Refining a minibinder against a plant chitinase

The target was a chitinase from a flowering plant (Mesangiospermae), possibly a single domain of it: MRLRRAVLCHIEEIGGASQAPSHYCDASRTDYPCNPSKKYYGRGPLQLTWNYNYGAAGKANNFDGLNAPETVAQDAVVSFKSALWFWMENVHSVIGQGFGATTRKINGALECDGKQPDKVQARINYYNDYCKQLGVAPGDNLSC

The starting design was a minibinder of 64 residues: MSNKEIIAHMLALMHGLFYEGKIFTEEEFDEVYEYLKNYFSESEAAEIAEKVKEIQEKFLKERQ

The predicted pose of the binder on its target:
Amino acid sequence: MRLRRAVLCHIEEIGGASQAPSHYCDASRTDYPCNPSKKYYGRGPLQLTWNYNYGAAGKANNFDGLNAPETVAQDAVVSFKSALWFWMENVHSVIGQGFGATTRKINGALECDGKQPDKVQARINYYNDYCKQLGVAPGDNLSC
Amino acid sequence: MSNKEIIAHMLALMHGLFYEGKIFTEEEFDEVYEYLKNYFSESEAAEIAEKVKEIQEKFLKERQ
Repeated sequence: MRLRRAVLCHIEEIGGASQAPSHYCDASRTDYPCNPSKKYYGRGPLQLTWNYNYGAAGKANNFDGLNAPETVAQDAVVSFKSALWFWMENVHSVIGQGFGATTRKINGALECDGKQPDKVQARINYYNDYCKQLGVAPGDNLSC
Repeated sequence: MSNKEIIAHMLALMHGLFYEGKIFTEEEFDEVYEYLKNYFSESEAAEIAEKVKEIQEKFLKERQ
């Protein structure tokens, strides 16, 4: 019903419309050539952006990131794989600094330092809940 | 850092997928499990996949 529609819009909201002023095509990256009919704006839980990230995620996870970038937002498994791949490649390195550092790495420019404290807190709440379920302490430095 | 802390981070990340309406079929859960083994031991990957399944079931129940 209407809840499904609201949830789906959340995936596409940041990258889907007025926030895609260009193709996010770095033509200097000839190893990941852009498809001129496609745009590589942010998609998925970690907002995968740019031709070279779509191409790399696709190569690592066996989907066509360059010719079918929309798959990242439309296919649940591809969304998951792209998010985990990006997290392990780019976010995992700061995990020892606390959960807040991972939030900063993921979307700190938009959420941290008082910009969107409700979204930062929501991430903390999920993390605390999973720590409790797994029997581990959440550690320090949860916020940003 | 214990592997359980890493798993908690992963589950927090995955929670966003269910808010966005992503529903895994049985076959897709198998694929998620196999992919997780690229980063985790077999037992850890199974634990993560089972937790993701539990989250999905809870989310679907709450939506009616």

The binder had three helices. Helix 1 lay across a largely hydrophobic site that included target Trp87, Ile95, Phe99, Tyr126, Tyr127 and Tyr130. Helix 2 covered target Val77, Phe80, Lys81 and Leu84, while helix 3 reached target Tyr130. All structures and effects on binding were predicted by computer, not measured.

Each trial made several swaps in the parent sequence, meaning the best binder up to that point. Swapped residues always belong to the binder, and their contact partners to the target.

Trial 1. Leu17Ile/Glu20Arg/Arg63Phe changed a leucine resting on target Pro45, Ser79 and Phe80, a glutamate grazing Pro45, and an arginine outside the interface. Predicted binding was reduced. Ile17 lost target Ser79, and the other new residues found no steady partner, small differences that did not clearly explain the decline.

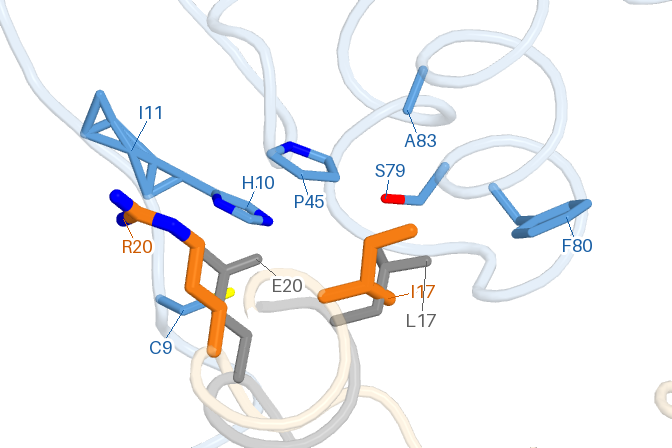
Leu17Ile/Glu20Arg near target Pro45, Ser79 and Phe80, with old side chains gray, new ones orange and target residues blue. In every panel, a dashed line is a polar contact in that particular model; a bond that most other predictions lack is treated as absent in the text.

Trial 2. Leu11Lys/Glu20Pro altered helix 1, where Leu11 lay against target Tyr130 and Glu20 brushed Pro45. The predicted effect was strongly negative, and the binder could not be placed reliably. A charge at a hydrophobic contact, a helix-distorting proline, or both may have been responsible.

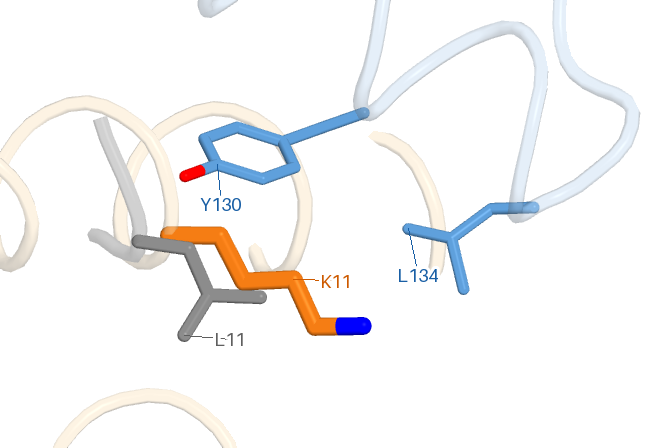
Leu11Lys beside target Tyr130 and Leu134.

Trial 3. Leu11Glu/Glu31Leu/Lys51Met replaced the leucine on target Tyr130, a glutamate touching Val77 and salt-bridged to Lys81, and a lysine grazing Gln133. Predicted binding was reduced, with the binder's position uncertain. Charging position 11 was again a plausible cause, though inseparable from the other swaps.

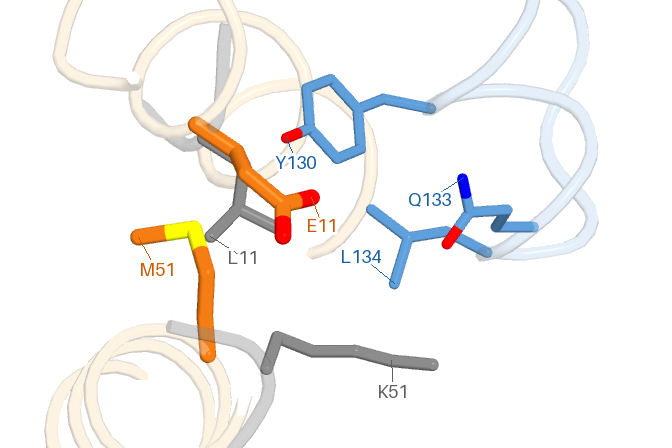
Leu11Glu/Lys51Met with target Tyr130, Gln133 and Leu134.

Trial 4. Phe24Leu/Glu28Gln involved a loop residue on target Ala76 and Val77, and a glutamate touching Val77 near the like-charged target Asp75. Predicted binding was essentially unchanged, so the parent sequence stayed. Leu24 met target Ala76 and Phe80, and Gln28 kept Val77. Easing the charge repulsion brought no evident gain in this combination.

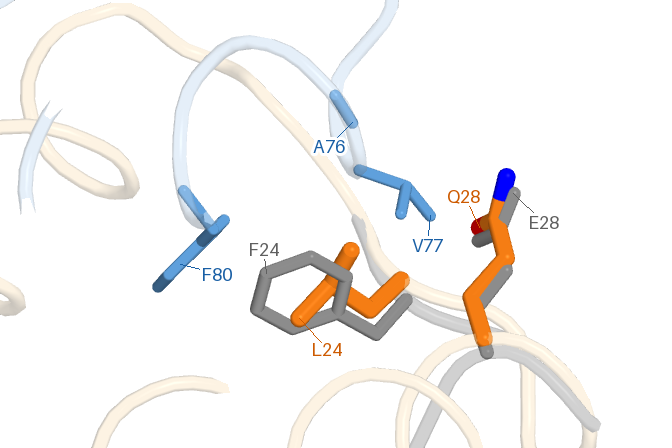
Phe24Leu/Glu28Gln against target Ala76, Val77 and Phe80.

Trial 5. Phe18Tyr/Val32Thr added hydroxyls at position 18, which had no steady partner, and position 32, which touched target Phe80. The predicted effect was negative. Tyr18 remained unengaged and Thr32 kept its contact, but binder Leu17 lost target Ser79 and binder Tyr35 lost Phe80. A polar group may have suited that aromatic surface poorly.

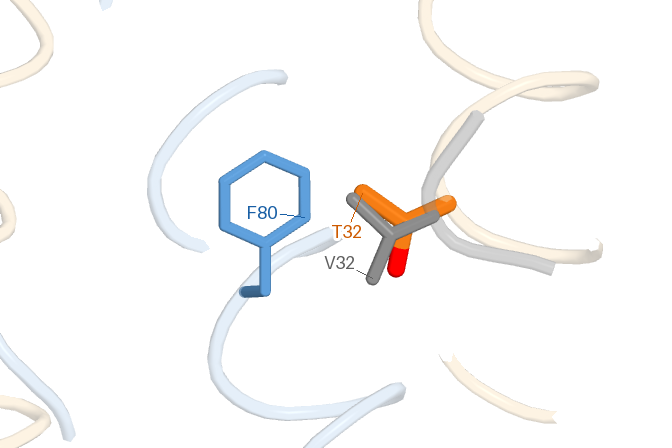
Val32Thr next to target Phe80.

Trial 6. Tyr35Leu/Tyr39Gln removed two rings from helix 2. Tyr35 had touched target Phe80 and Leu84 and hydrogen-bonded to Asn61 and the Lys81 backbone, while Tyr39 covered target Leu84 and Met88. The pair reduced predicted binding. Leu35 retained only target Phe80 and Lys81, without hydrogen bonds. Gln39 kept its neighbors, but an amide probably covered them less well than a ring.

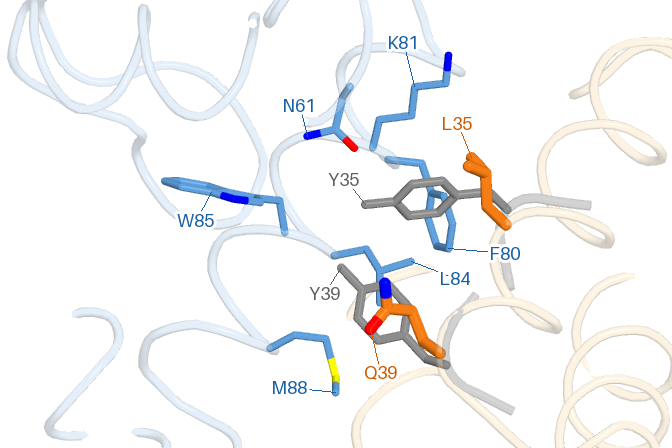
Tyr35Leu/Tyr39Gln with target Asn61, Phe80, Lys81, Leu84 and Met88.

Trial 7. His9Leu/His15Asn/Val32Glu changed a histidine nestled among target Trp87, Ile95, Phe99, Thr102 and Tyr127, another touching Tyr126 and hydrogen-bonded to Tyr130, and the valine on Phe80. Predicted binding was greatly reduced, and no dependable arrangement emerged. Losing either histidine's fit or putting a charge beside target Phe80 could each have contributed.

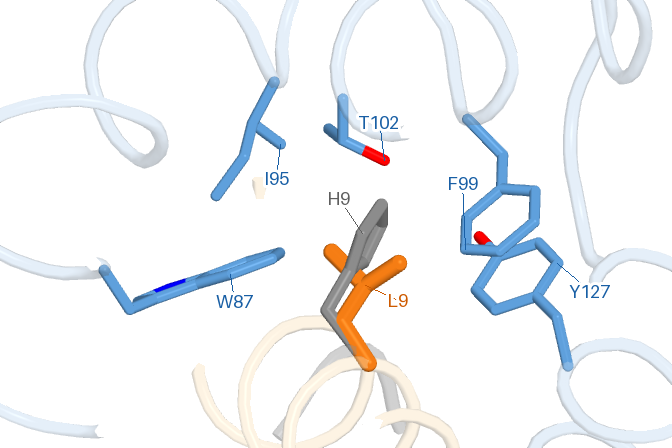
His9Leu among target Trp87, Ile95, Phe99, Thr102 and Tyr127.

Trial 8. Glu5Gln/Ile7Met/Leu17Glu affected residues touching, respectively, target Val136, Leu134, and the patch of Pro45, Ser79 and Phe80. The predicted effect was about neutral, and the swaps were dropped. Gln5 added a hydrogen bond to the target Ala137 backbone, Met7 kept Leu134, and Glu17 held only Pro45. Either position 17 was tolerant or gains offset losses.

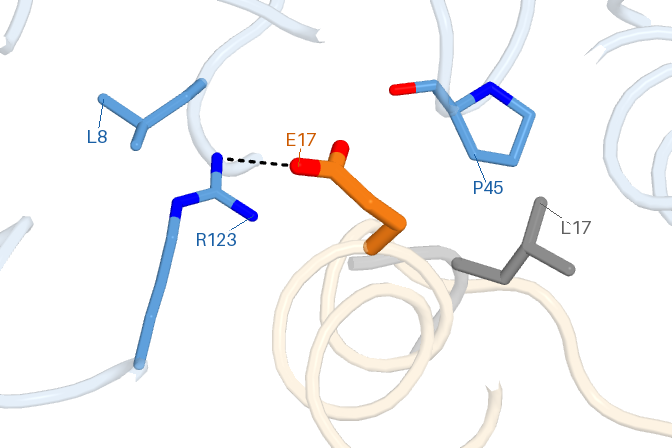
Leu17Glu near target Leu8, Pro45 and Arg123, with the old binder laid onto the new pose.

Trial 9. Ala8Trp/Lys22Asp enlarged an alanine tucked against target Tyr127, Tyr130 and Cys131, and replaced a lysine that touched Ala76 and hydrogen-bonded to the Ala73 backbone. Predicted binding was reduced. The new contacts were uncertain, but tryptophan was probably too large for the alanine's niche.

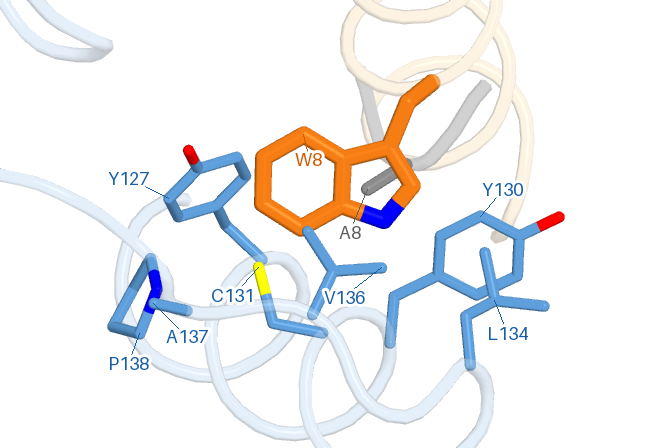
Ala8Trp beside target Tyr127, Tyr130, Cys131 and Leu134.

Trial 10. Ser2Val/Tyr19Gln exchanged a serine skimming target Val136 and a tyrosine hydrogen-bonded to Tyr126. With predicted binding roughly unchanged, the parent sequence remained. Val2 had no stable partner, while Gln19 preserved the hydrogen bond, suggesting that the ring was dispensable.

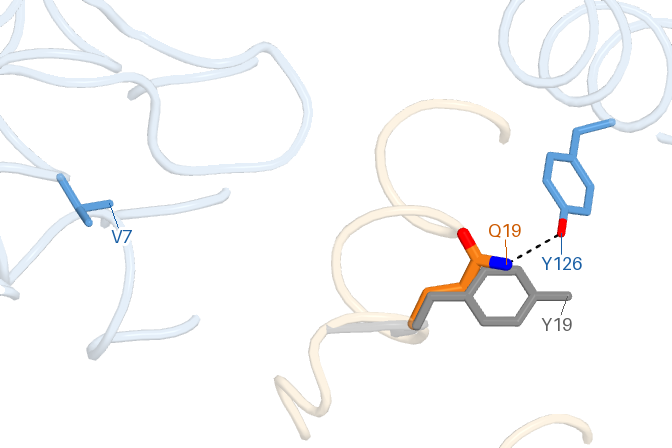
Tyr19Gln with target Val7 and Tyr126.

Trial 11. His9Phe/Glu20Ile changed the histidine in the pocket around target Trp87 and Tyr127, and the glutamate near Pro45. The predicted effect was negative. Phe9 touched only target Trp87, Ile20 had no steady contact, and binder Ile6, Leu13 and Leu17 each lost a partner. The larger, nonpolar ring apparently fitted the pocket less well.

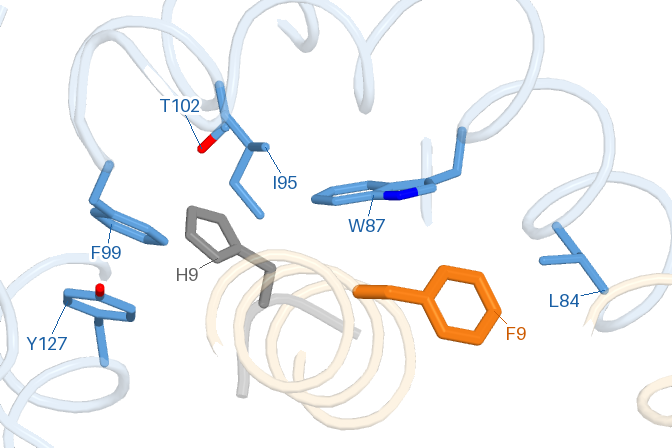
His9Phe among target Trp87, Ile95, Phe99 and Tyr127.

Trial 12. Gly21Glu/Leu36Ile altered a loop glycine with no steady partner and a helix 2 leucine on target Phe80. Predicted binding was improved, and this became the parent sequence. Glu21 was unengaged and Ile36 kept target Phe80. Elsewhere, binder His9 gained a hydrogen bond to target Tyr127, while binder Ala12 and Tyr35 lost Tyr130 and Phe80, respectively. A subtle reseating may have helped.

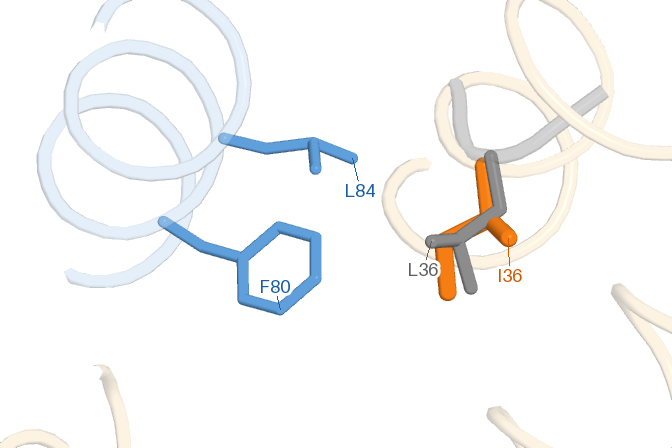
Leu36Ile beside target Phe80 and Leu84.

Trial 13. Leu13Phe/Gly16Pro changed a helix 1 leucine touching target Leu46, Trp87 and Ile106, and a glycine without a stable contact. The predicted effect was positive, so both swaps were carried forward. Phe13 kept the same partners, and Pro16 grazed target Arg4. The ring may have filled the hydrophobic hollow better, although proline, usually awkward in helices, could also have contributed.

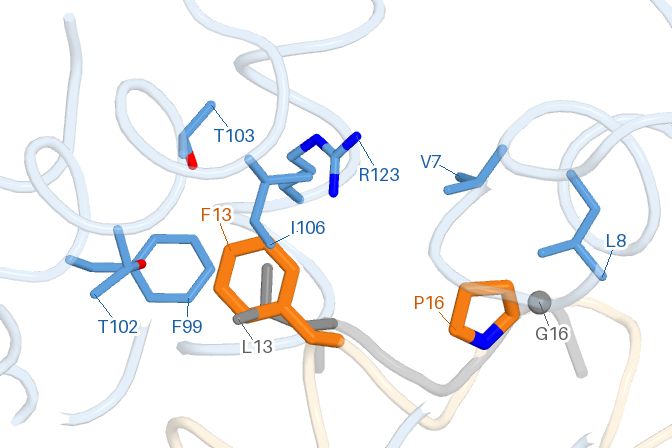
Leu13Phe/Gly16Pro near target Leu8, Phe99, Ile106 and Arg123.

Trial 14. Glu31Val/Lys51Leu replaced the glutamate that touched target Val77 and paired with Lys81, and a lysine by then hydrogen-bonded to Gln133. These swaps reduced predicted binding. Val31 kept only target Val77, and Leu51 moved onto Leu134. The added hydrophobic contact seemingly did not repay the lost polar interactions.

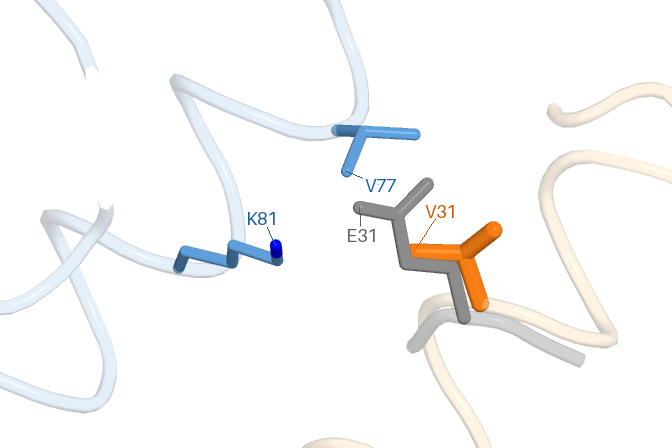
Glu31Val with target Val77 and Lys81.

Trial 15. Ala8Tyr/Leu11Val enlarged the alanine against target Tyr127, Tyr130 and Cys131 and shortened the leucine on Tyr130. The predicted effect was sharply negative. Tyr8 only skimmed target Cys131 and Leu134, Val11 lost contact, and binder His9 and Ala12 both left target Phe99. As with tryptophan, bulk at position 8 probably pushed helix 1 out of place.

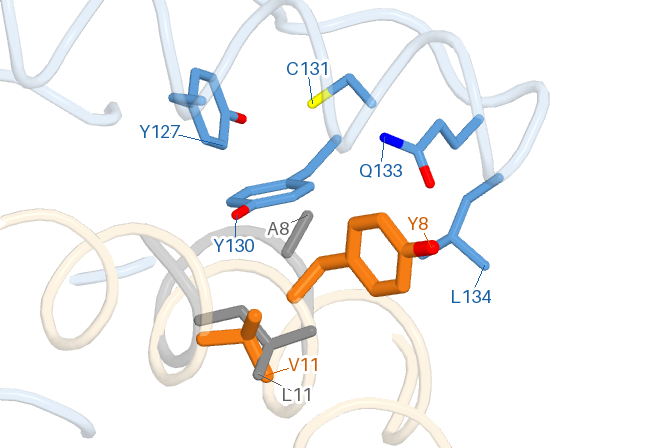
Ala8Tyr/Leu11Val beside target Tyr127, Tyr130, Cys131 and Leu134.

Trial 16. Pro16Tyr/Phe24Ile/Phe59His changed the proline near target Arg4, the loop ring then on Ala76 and Phe80, and a helix 3 residue outside the interface. Predicted binding was reduced. Tyr16 reached target Arg123 and Tyr126 and His59 stayed free, but Ile24 lost Ala76 and binder Ile36 lost Phe80. Losses around the loop and helix 2 may have outweighed the new contacts.

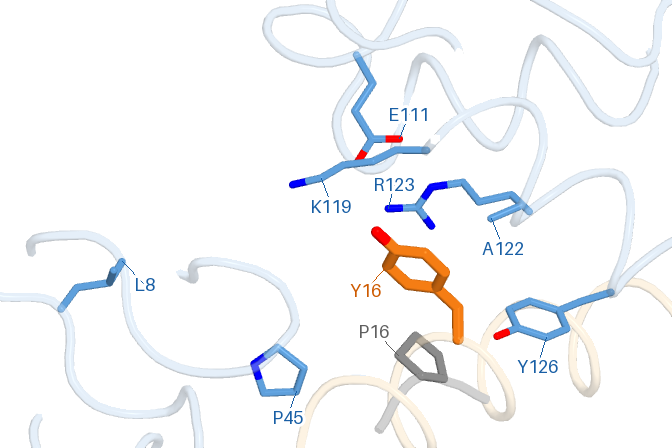
Pro16Tyr near target Leu8, Arg123 and Tyr126.

Trial 17. Met1Gln/Tyr35Ser/Glu50Lys replaced a methionine on target Ile95, the tyrosine touching Leu84 and hydrogen-bonded to Asn61 and the Lys81 backbone, and a glutamate without a partner. Predicted binding was improved, and all three entered the parent sequence. Gln1 touched target Ile95 and Gly96, Ser35 only brushed Lys81 and Leu84, and Lys50 stayed free. Binder Phe24 regained target Val77, but with so much lost at position 35, the contacts did not readily explain the gain.

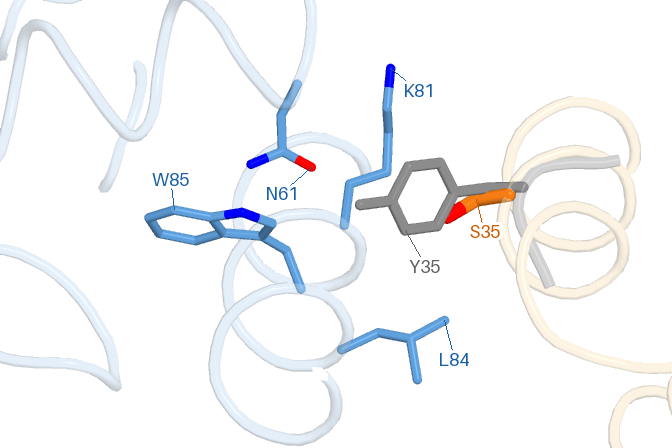
Tyr35Ser with target Asn61, Lys81, Leu84 and Trp85.

Trial 18. Ile7Leu/Ala12Ser altered an isoleucine on target Leu134 and an alanine among Phe99, Tyr126 and Tyr127. The predicted effect was negative. Leu7 kept its partner. Ser12 hydrogen-bonded to the target Tyr127 backbone, but both it and binder Pro16 lost Tyr126. A hydroxyl may have been costly to bury among these rings.

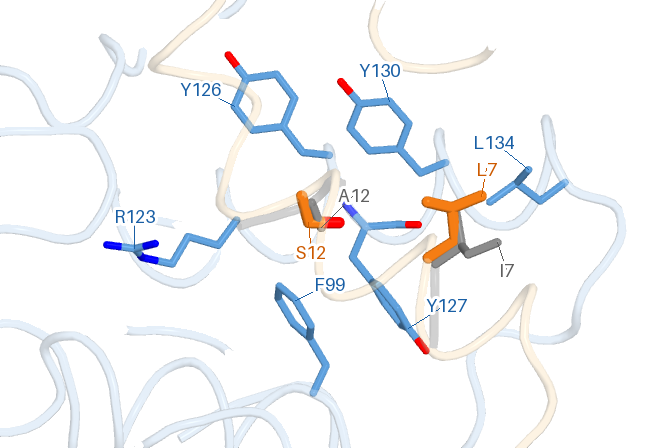
Ile7Leu/Ala12Ser with target Phe99, Tyr126, Tyr127 and Leu134.

The best design came from trial 17 and carried Met1Gln/Leu13Phe/Gly16Pro/Gly21Glu/Tyr35Ser/Leu36Ile/Glu50Lys. Its predicted binding was greatly improved over the start, and its interface was modelled with confidence. Its sequence was: QSNKEIIAHMLAFMHPLFYEEKIFTEEEFDEVYESIKNYFSESEAAEIAKKVKEIQEKFLKERQ

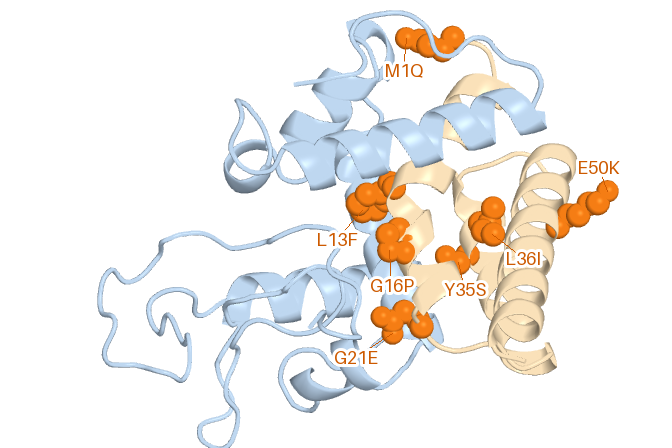
The final complex, with the target pale blue, the binder pale orange and side chains that differ from the start as orange spheres.

For this chitinase, the predictions favor a closely seated helix 1, with small alanines at binder positions 8 and 12 against the target's aromatic rings. They favor histidine at 9, hydrogen-bonded to target Tyr127, leucine at 11 and histidine at 15 on Tyr130, and a large hydrophobic residue such as phenylalanine at 13, beside target Trp87 and Ile106.

On the second patch, they favor nonpolar side chains at binder positions 14, 24, 32 and 36 around target Phe80, and tyrosine at 39 over Leu84 and Met88, while position 35 can be small. Polar residues suit the edges, where the final model paired binder Glu21 with target Arg5 and binder Lys51 with target Gln133.

The predictions disfavor bulk at binder position 8, leucine or phenylalanine at 9, charge at 11, and polar groups at 12 or 32. Because every trial combined swaps, each of these preferences remains an inference.